# Mutations in a minibinder against peptide deformylase

The target is bacterial peptide deformylase.

Target sequence: MSILKIREVGDPVLRTTAKEVTEVTDKTRQLLDNMVETMYDAEGVGLAAPQIGISKRIVVIDVGSGVVELINPQIIDKSEKTYVDQEGCLSIPGETGKVERAFEVTVRALNRDGEKFEVEGKGLLARALQHEIDHLEGKLFTDKTI

Starting binder sequence: DEREEKLNSLFLNLEFLMKRLFRFMIELREAGNNPEKKRKLKYYISKVIRRIFRIIIQIIIVILQQ

In silico complex, binder last:
Amino acid sequence: MSILKIREVGDPVLRTTAKEVTEVTDKTRQLLDNMVETMYDAEGVGLAAPQIGISKRIVVIDVGSGVVELINPQIIDKSEKTYVDQEGCLSIPGETGKVERAFEVTVRALNRDGEKFEVEGKGLLARALQHEIDHLEGKLFTDKTI
Amino acid sequence: DEREEKLNSLFLNLEFLMKRLFRFMIELREAGNNPEKKRKLKYYISKVIRRIFRIIIQIIIVILQQ
């Protein structure tokens, strides 16, 4: 069991633009496994690699329907429809805030085998995708609270 | 009002936790002969159950203090 330390606000890694993964390897797959275990142990909805001190474009999410693992994710479509809901962050313990997000997004990414795929997210999944991808660009939900 | 918003948030959190619990239970049933995977799933299930308990208690407290 490899539970990684979650970095908290104030750590510079959370404000750094994460680097693309150029090759998906066994080390990448081990990192995904460790991130999923860390997310579950912390009881989070999602986790981005910068939150564990690794400045790479890697995200894991589970909104209740199973794990989605995304390498080099890119939002390729957003709905015009938005909605406001509460967000929190494992890296900002004890804080919540209202954030406006697109209700639907389509994200293109690589899976753990390096294969391209797309995921369409609605509601909580769309919110999680947008939240976690923000981490890869050094953005925190507190930048966007209303 | 603020109480209604708190209850809605608690119920949404409960719904999420119940879905995650059921998913873990399905994965445990399907784990086959993989003792390490089963041990991890049982650990996660126990954490989710404890958090569900806490959420239910919070809901009851909010309702009783109306």
């Amino acid at each position: 069991m490899s539970i990684l330390k979650i970095r908290e606000v104030g750590d510079p890694v959370l404000r750094t633009t994460a680097k693309e993964v150029t090759e998906v390897t066994d080390k990448t797959r081990q990192l995904l496994d460790n991130m999923v275990e860390t997310m579950y142990d912390a009881e989070g909805v999602g986790l981005a690699a910068p939150q564990i001190g690794i400045s790479k474009r890697i995200v894991v999410i589970d909104v209740g329907s199973g794990v989605v693992e995304l390498i080099n994710p890119q939002i390729i479509d957003k709905s015009e429809k938005t909605y406001v809901d509460q967000e929190g962050c494992l890296s900002i313990p004890g804080e919540t805030g209202k954030v406006e997000r697109a209700f639907e997004v389509t994200v293109r990414a690589l899976n753990r085998d390096g294969e391209k795929f797309e995921v369409e997210g609605k509601g909580l999944l769309a919110r999680a995708l947008q939240h976690e991808i923000d981490h890869l660009e050094g953005k925190l939900f507190t930048d966007k609270t209303i | 009002d603020e109480r209604e918003e708190k209850l809605n948030s608690l119920f949404l959190n409960l719904e999420f936790l119940m879905k995650r619990l059921f998913r873990f239970m399905i994965e445990l049933r399907e784990a086959g002969n993989n003792p390490e995977k089963k041990r991890k799933l049982k650990y996660y299930i126990s954490k989710v159950i404890r958090r569900i308990f806490r959420i239910i208690i919070q809901i009851i407290i909010v309702i009783l203090q109306q």

All structures and changes in binding described here are computed predictions, not measurements.

(1) R20K/Y44L ranks far lower than the starting design. In that design, binder R20 hydrogen-bonds to the target backbone at G44 and D62, and both R20 and Y44 lie against target Y40. The candidate cannot be placed reliably on the target. Lysine may fail to bridge two backbone sites as arginine does, but leucine also removes an aromatic ring.

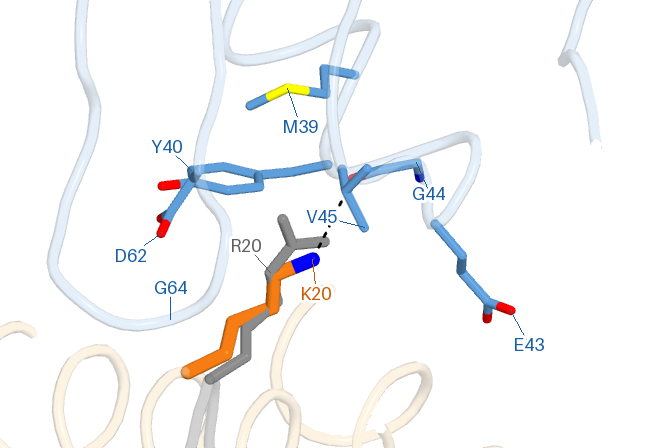
R20K, with the old side chain in gray, the new one in orange, and target residues including Y40, G44 and D62 in blue. In every panel, a dashed line is a polar contact in that particular model; the text goes by what most predictions agree on, which may be fewer bonds.

(2) Y44N/K47I is predicted to weaken binding greatly relative to the start. Besides the ring that meets target Y40, it removes binder K47, which forms a salt bridge and a backbone hydrogen bond with target D41 and touches E43. Isoleucine's side chain can make neither polar interaction, and no dependable binding arrangement emerges.

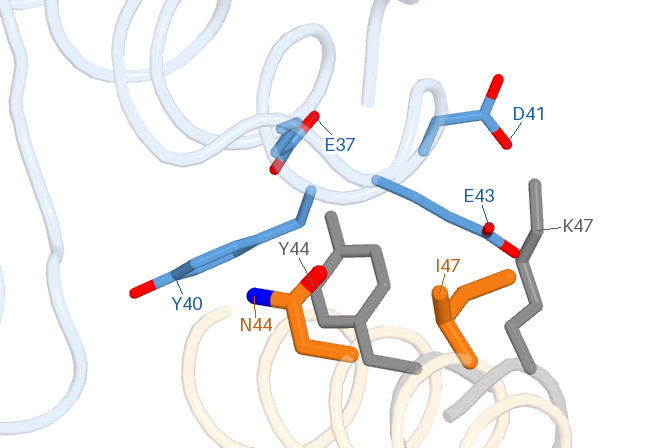
Y44N/K47I beside target E37, Y40, D41 and E43.

(3) E5I/K47S also falls far below the start in rank, with its position on the target uncertain. Binder E5 only grazes target K98, so losing the charge and reach of K47 toward target D41 seems the likelier cause, although the two effects are not separated.

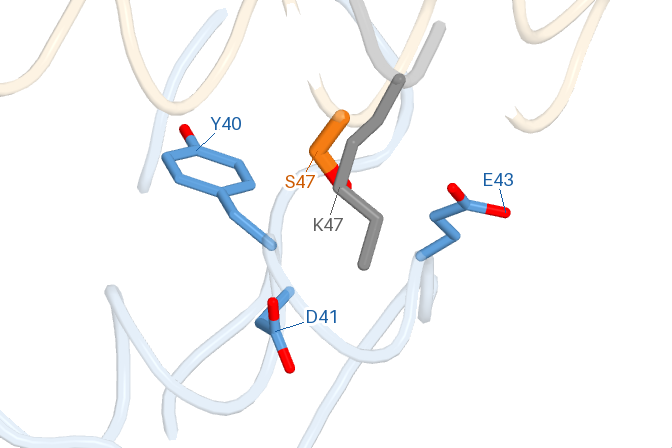
K47S with target Y40, D41 and E43.

(4) With E5Y/Y43F, binding is predicted to weaken. Binder Y5 gains contacts with target Q86 and K98, including a hydrogen bond to the Q86 backbone. Removing the hydroxyl of binder Y43, however, costs a hydrogen bond to target D41 and contact with M1. These losses may outweigh the gains.

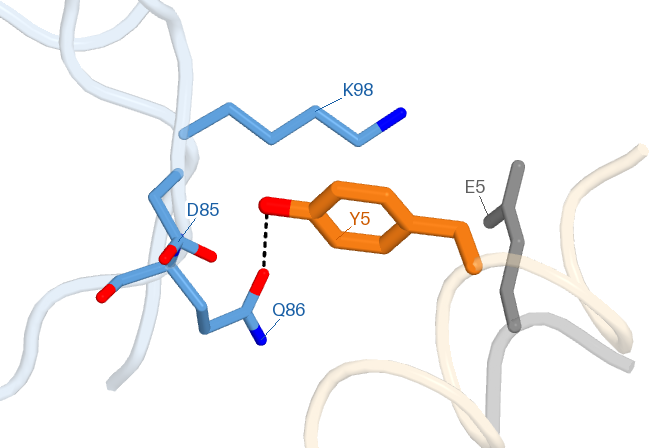
E5Y near target D85, Q86 and K98.

(5) K47R/R51K ranks lower than the start, despite preserving both charges. Binder R47 keeps the salt bridge and backbone hydrogen bond to target D41. Binder K51 merely rests against target E43, where R51 makes both kinds of bond, suggesting that side-chain geometry matters as well as charge.

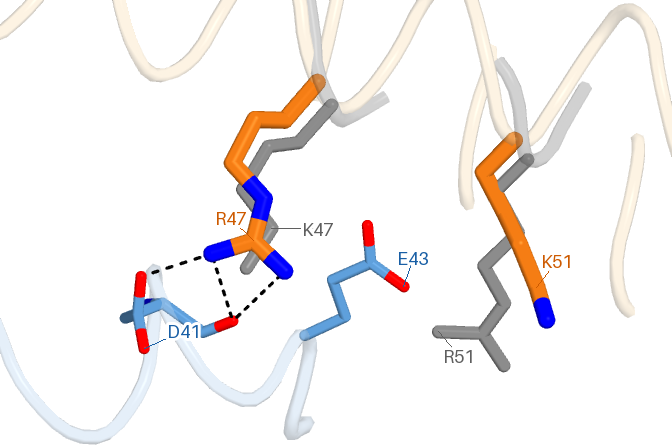
K47R/R51K with target D41 and E43.

(6) A large weakening of binding is predicted for F24Q/K47R. Binder F24 sits against target Y40, which the polar Q24 hardly reaches. Binder R47 retains the backbone hydrogen bond to target D41, but here forms its salt bridge with E43. Either the lost aromatic packing or the shifted charge pair could contribute.

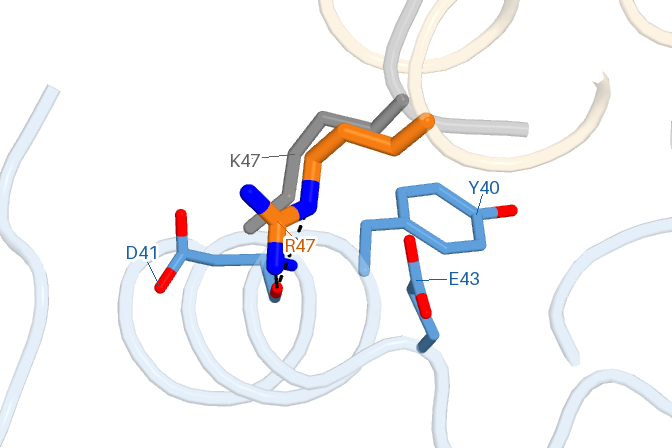
K47R alongside target Y40, D41 and E43.

(7) F16Y/Y44N ranks far lower, and the start remains the best design so far. Binder F16 lies on the hydrophobic target residues V45 and V63, where a hydroxyl could be costly to bury, while Y44N again removes a ring from beside target Y40. The modelled complex is too uncertain to reveal new contacts.

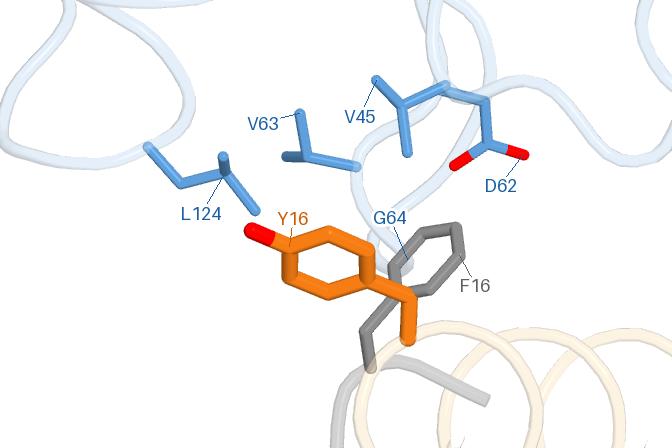
F16Y among target V45, V63, G64 and L124.

(8) N8R/R23N is predicted to strengthen binding and becomes the best design so far. Binder N8 has no stable target contact, whereas the longer, positive R8 forms a salt bridge with target D85. Binder R23 only skims the target loop from G64 to G66, while the compact N23 hydrogen-bonds to the G64 backbone and touches S65. Either mutation may help, and both are carried forward.

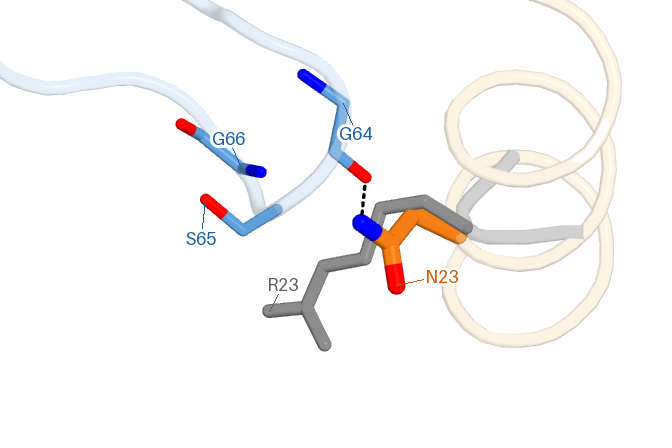
R23N at target G64, S65 and G66.

(9) K19I/R20F ranks far lower than candidate 8. The replaced binder residues engage the target's loops, K19 by leaning on G64 and R20 by bonding to the G44 and D62 backbone. The candidate has no reliable placement, plausibly in part because phenylalanine cannot supply those hydrogen bonds.

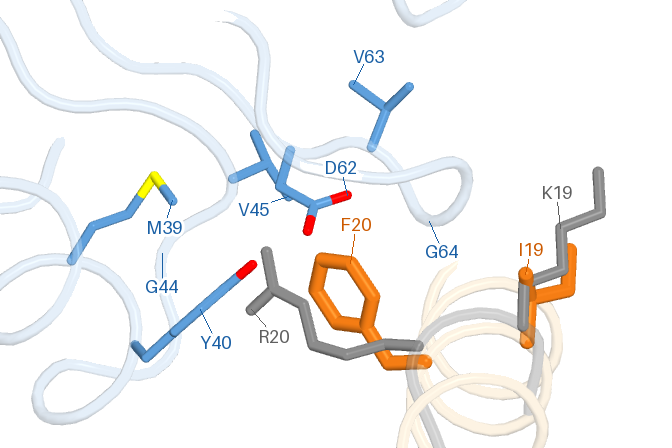
K19I/R20F with target Y40, G44, D62 and G64.

(10) F16I/R20H is predicted to weaken binding sharply. In the best design so far, binder F16 covers target V45, V63 and G64. Isoleucine may fit this patch less well, and histidine is probably too short to span the backbone sites that R20 reaches. The new contacts remain unresolved.

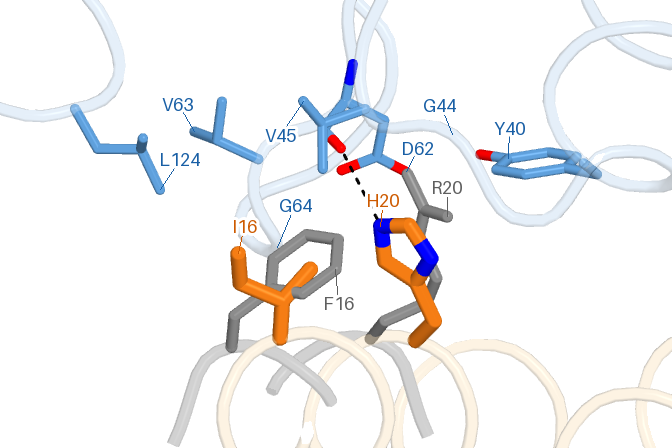
F16I/R20H near target G44, V45, D62 and V63.

(11) S9L/Y44F ranks higher than candidate 8, and both mutations join the best design so far. Binder L9 meets target Q86, where S9 has no lasting contact. Binder Y44 touches only target Y40, but F44 nestles among M1, E37, Y40 and D41, perhaps because the ring settles closer without its hydroxyl. The gain comes even though binder N23 loses contact with target S65, and binder E5 gives up a salt bridge with target K98 and lies near the like-charged D85.

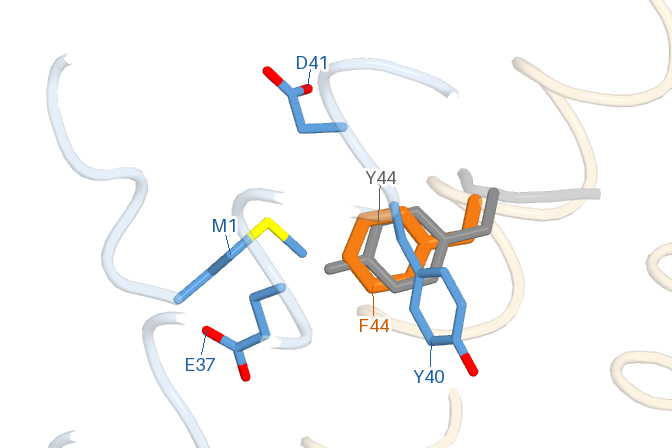
Y44F among target M1, E37, Y40 and D41.

(12) For E27M/F44Y, the prediction is weaker binding than in candidate 11. Binder position 27 makes no persistent target contact with either side chain. Restoring tyrosine narrows the contacts of position 44 to target Y40, while binder R20 and Y43 lose packing against target D62 and M1, respectively. This points toward the hydroxyl as the cause.

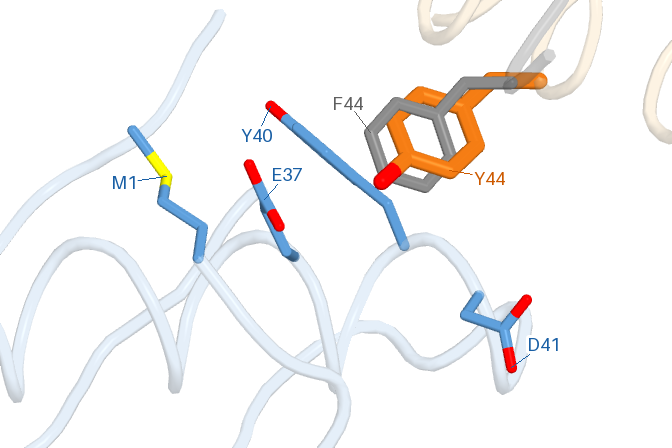
F44Y with target M1, E37, Y40 and D41.

(13) K38R/F44Y likewise ranks lower. Neither K38 nor R38 of the binder holds a target contact, and Y44 keeps target M1 and Y40 but loses E37 and D41. Binder R20 and R51 also lose packing against target D62 and E43, respectively. Two reversions, each paired with a mutation outside the interface, support a preference for phenylalanine at 44 without strictly isolating it.

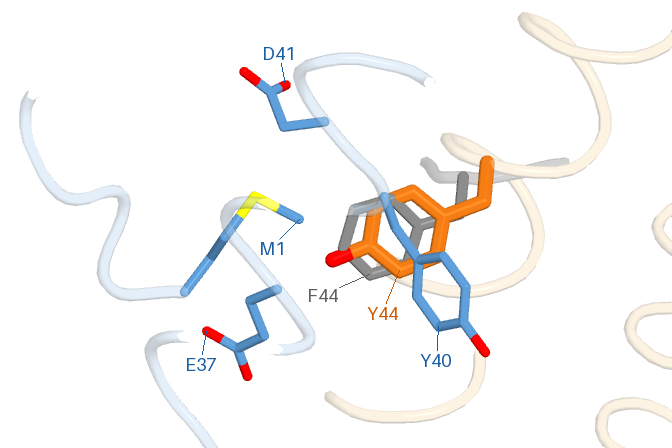
F44Y beside target M1, E37, Y40 and D41.

(14) F11Y/Y43R ranks far lower than the best design so far. Binder position 11 does not engage the target steadily before or after. Binder R43 gains a salt bridge with target D41 but gives up the tyrosine's hydrogen bond to D41 and its packing against M1 and D41, and neighboring F44 also loses target M1. A charge pair appears to be a poor substitute for this ring.

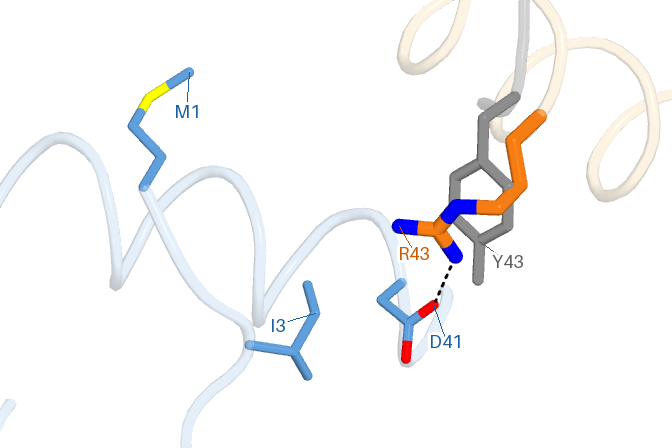
Y43R near target M1, I3 and D41.

(15) K19R/K47F is predicted to weaken binding severely. K19R retains the binder's charge beside target G64, whereas K47F puts a bulky nonpolar group where lysine meets the acidic target residues D41 and E43. The latter seems more disruptive, although there is no trustworthy model of the complex to confirm this.

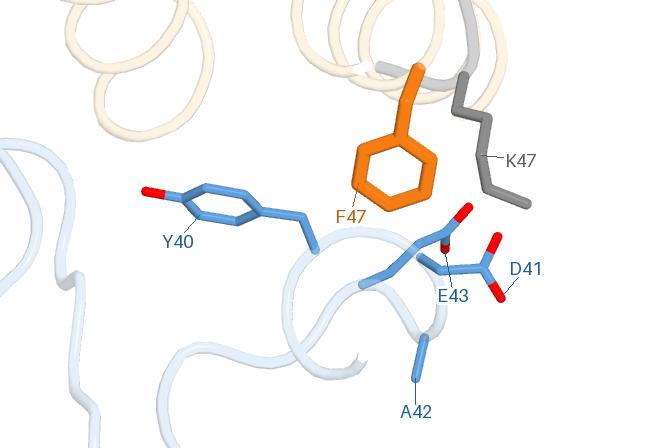
K47F with target Y40, D41, A42 and E43.

(16) R8E/F16L ranks far lower than candidate 11. Reversing the charge at binder position 8 removes the salt bridge to target D85, and the smaller L16 keeps target V45 and V63 but loses G64. Binder R20 also loses packing against target D62. Binder E5 regains its salt bridge with target K98, apparently too little to compensate.

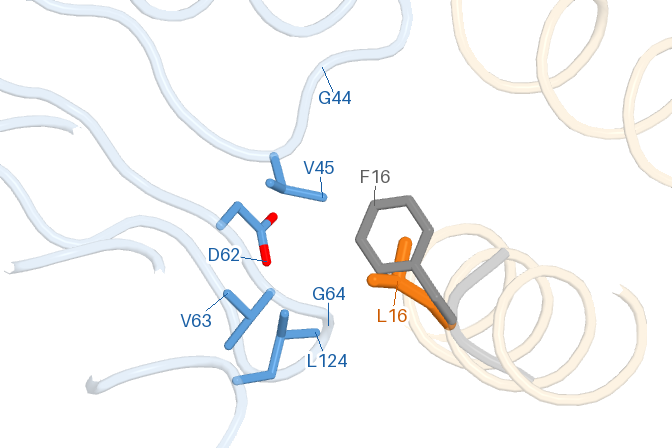
F16L among target V45, V63, G64 and L124.

The best design overall is candidate 11, which carries N8R/S9L/R23N/Y44F. It ranks far higher than the start, and its interface is predicted with confidence.

Final binder sequence: DEREEKLRLLFLNLEFLMKRLFNFMIELREAGNNPEKKRKLKYFISKVIRRIFRIIIQIIIVILQQ

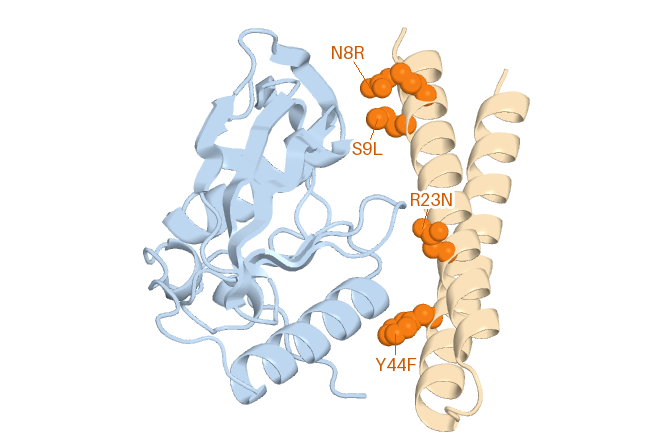
The final complex, with the target in pale blue, the binder in pale orange and the side chains of N8R/S9L/R23N/Y44F as orange spheres.

The predictions favor a binder that sets aromatic rings against the target helix around Y40 and flanks them with positive charges. Binder F24 and F44 meet target Y40, with phenylalanine apparently preferred to tyrosine at 44, while binder Y43 offers target D41 both a ring and a hydroxyl. Binder K40 and K47 pair with target E37 and D41, respectively, and binder R51 lies against target E43, though without its initial salt bridge.

Along the binder's first helix, they favor F16 on the target's V45 and V63, and hydrogen-bonding side chains facing the loop backbone: R20 for target G44 and D62, and N23 for target G64, which binder K19 also touches. A positive R8 and a nonpolar L9 extend the interface to the target strand at D85 and Q86.

The predictions disfavor replacing binder R20 or F16, removing the charge at 47, reversing it at 8, or losing the rings at 24, 43 and 44. Every candidate with such a change ranks far lower, although each carries a second mutation, so these preferences remain inferences.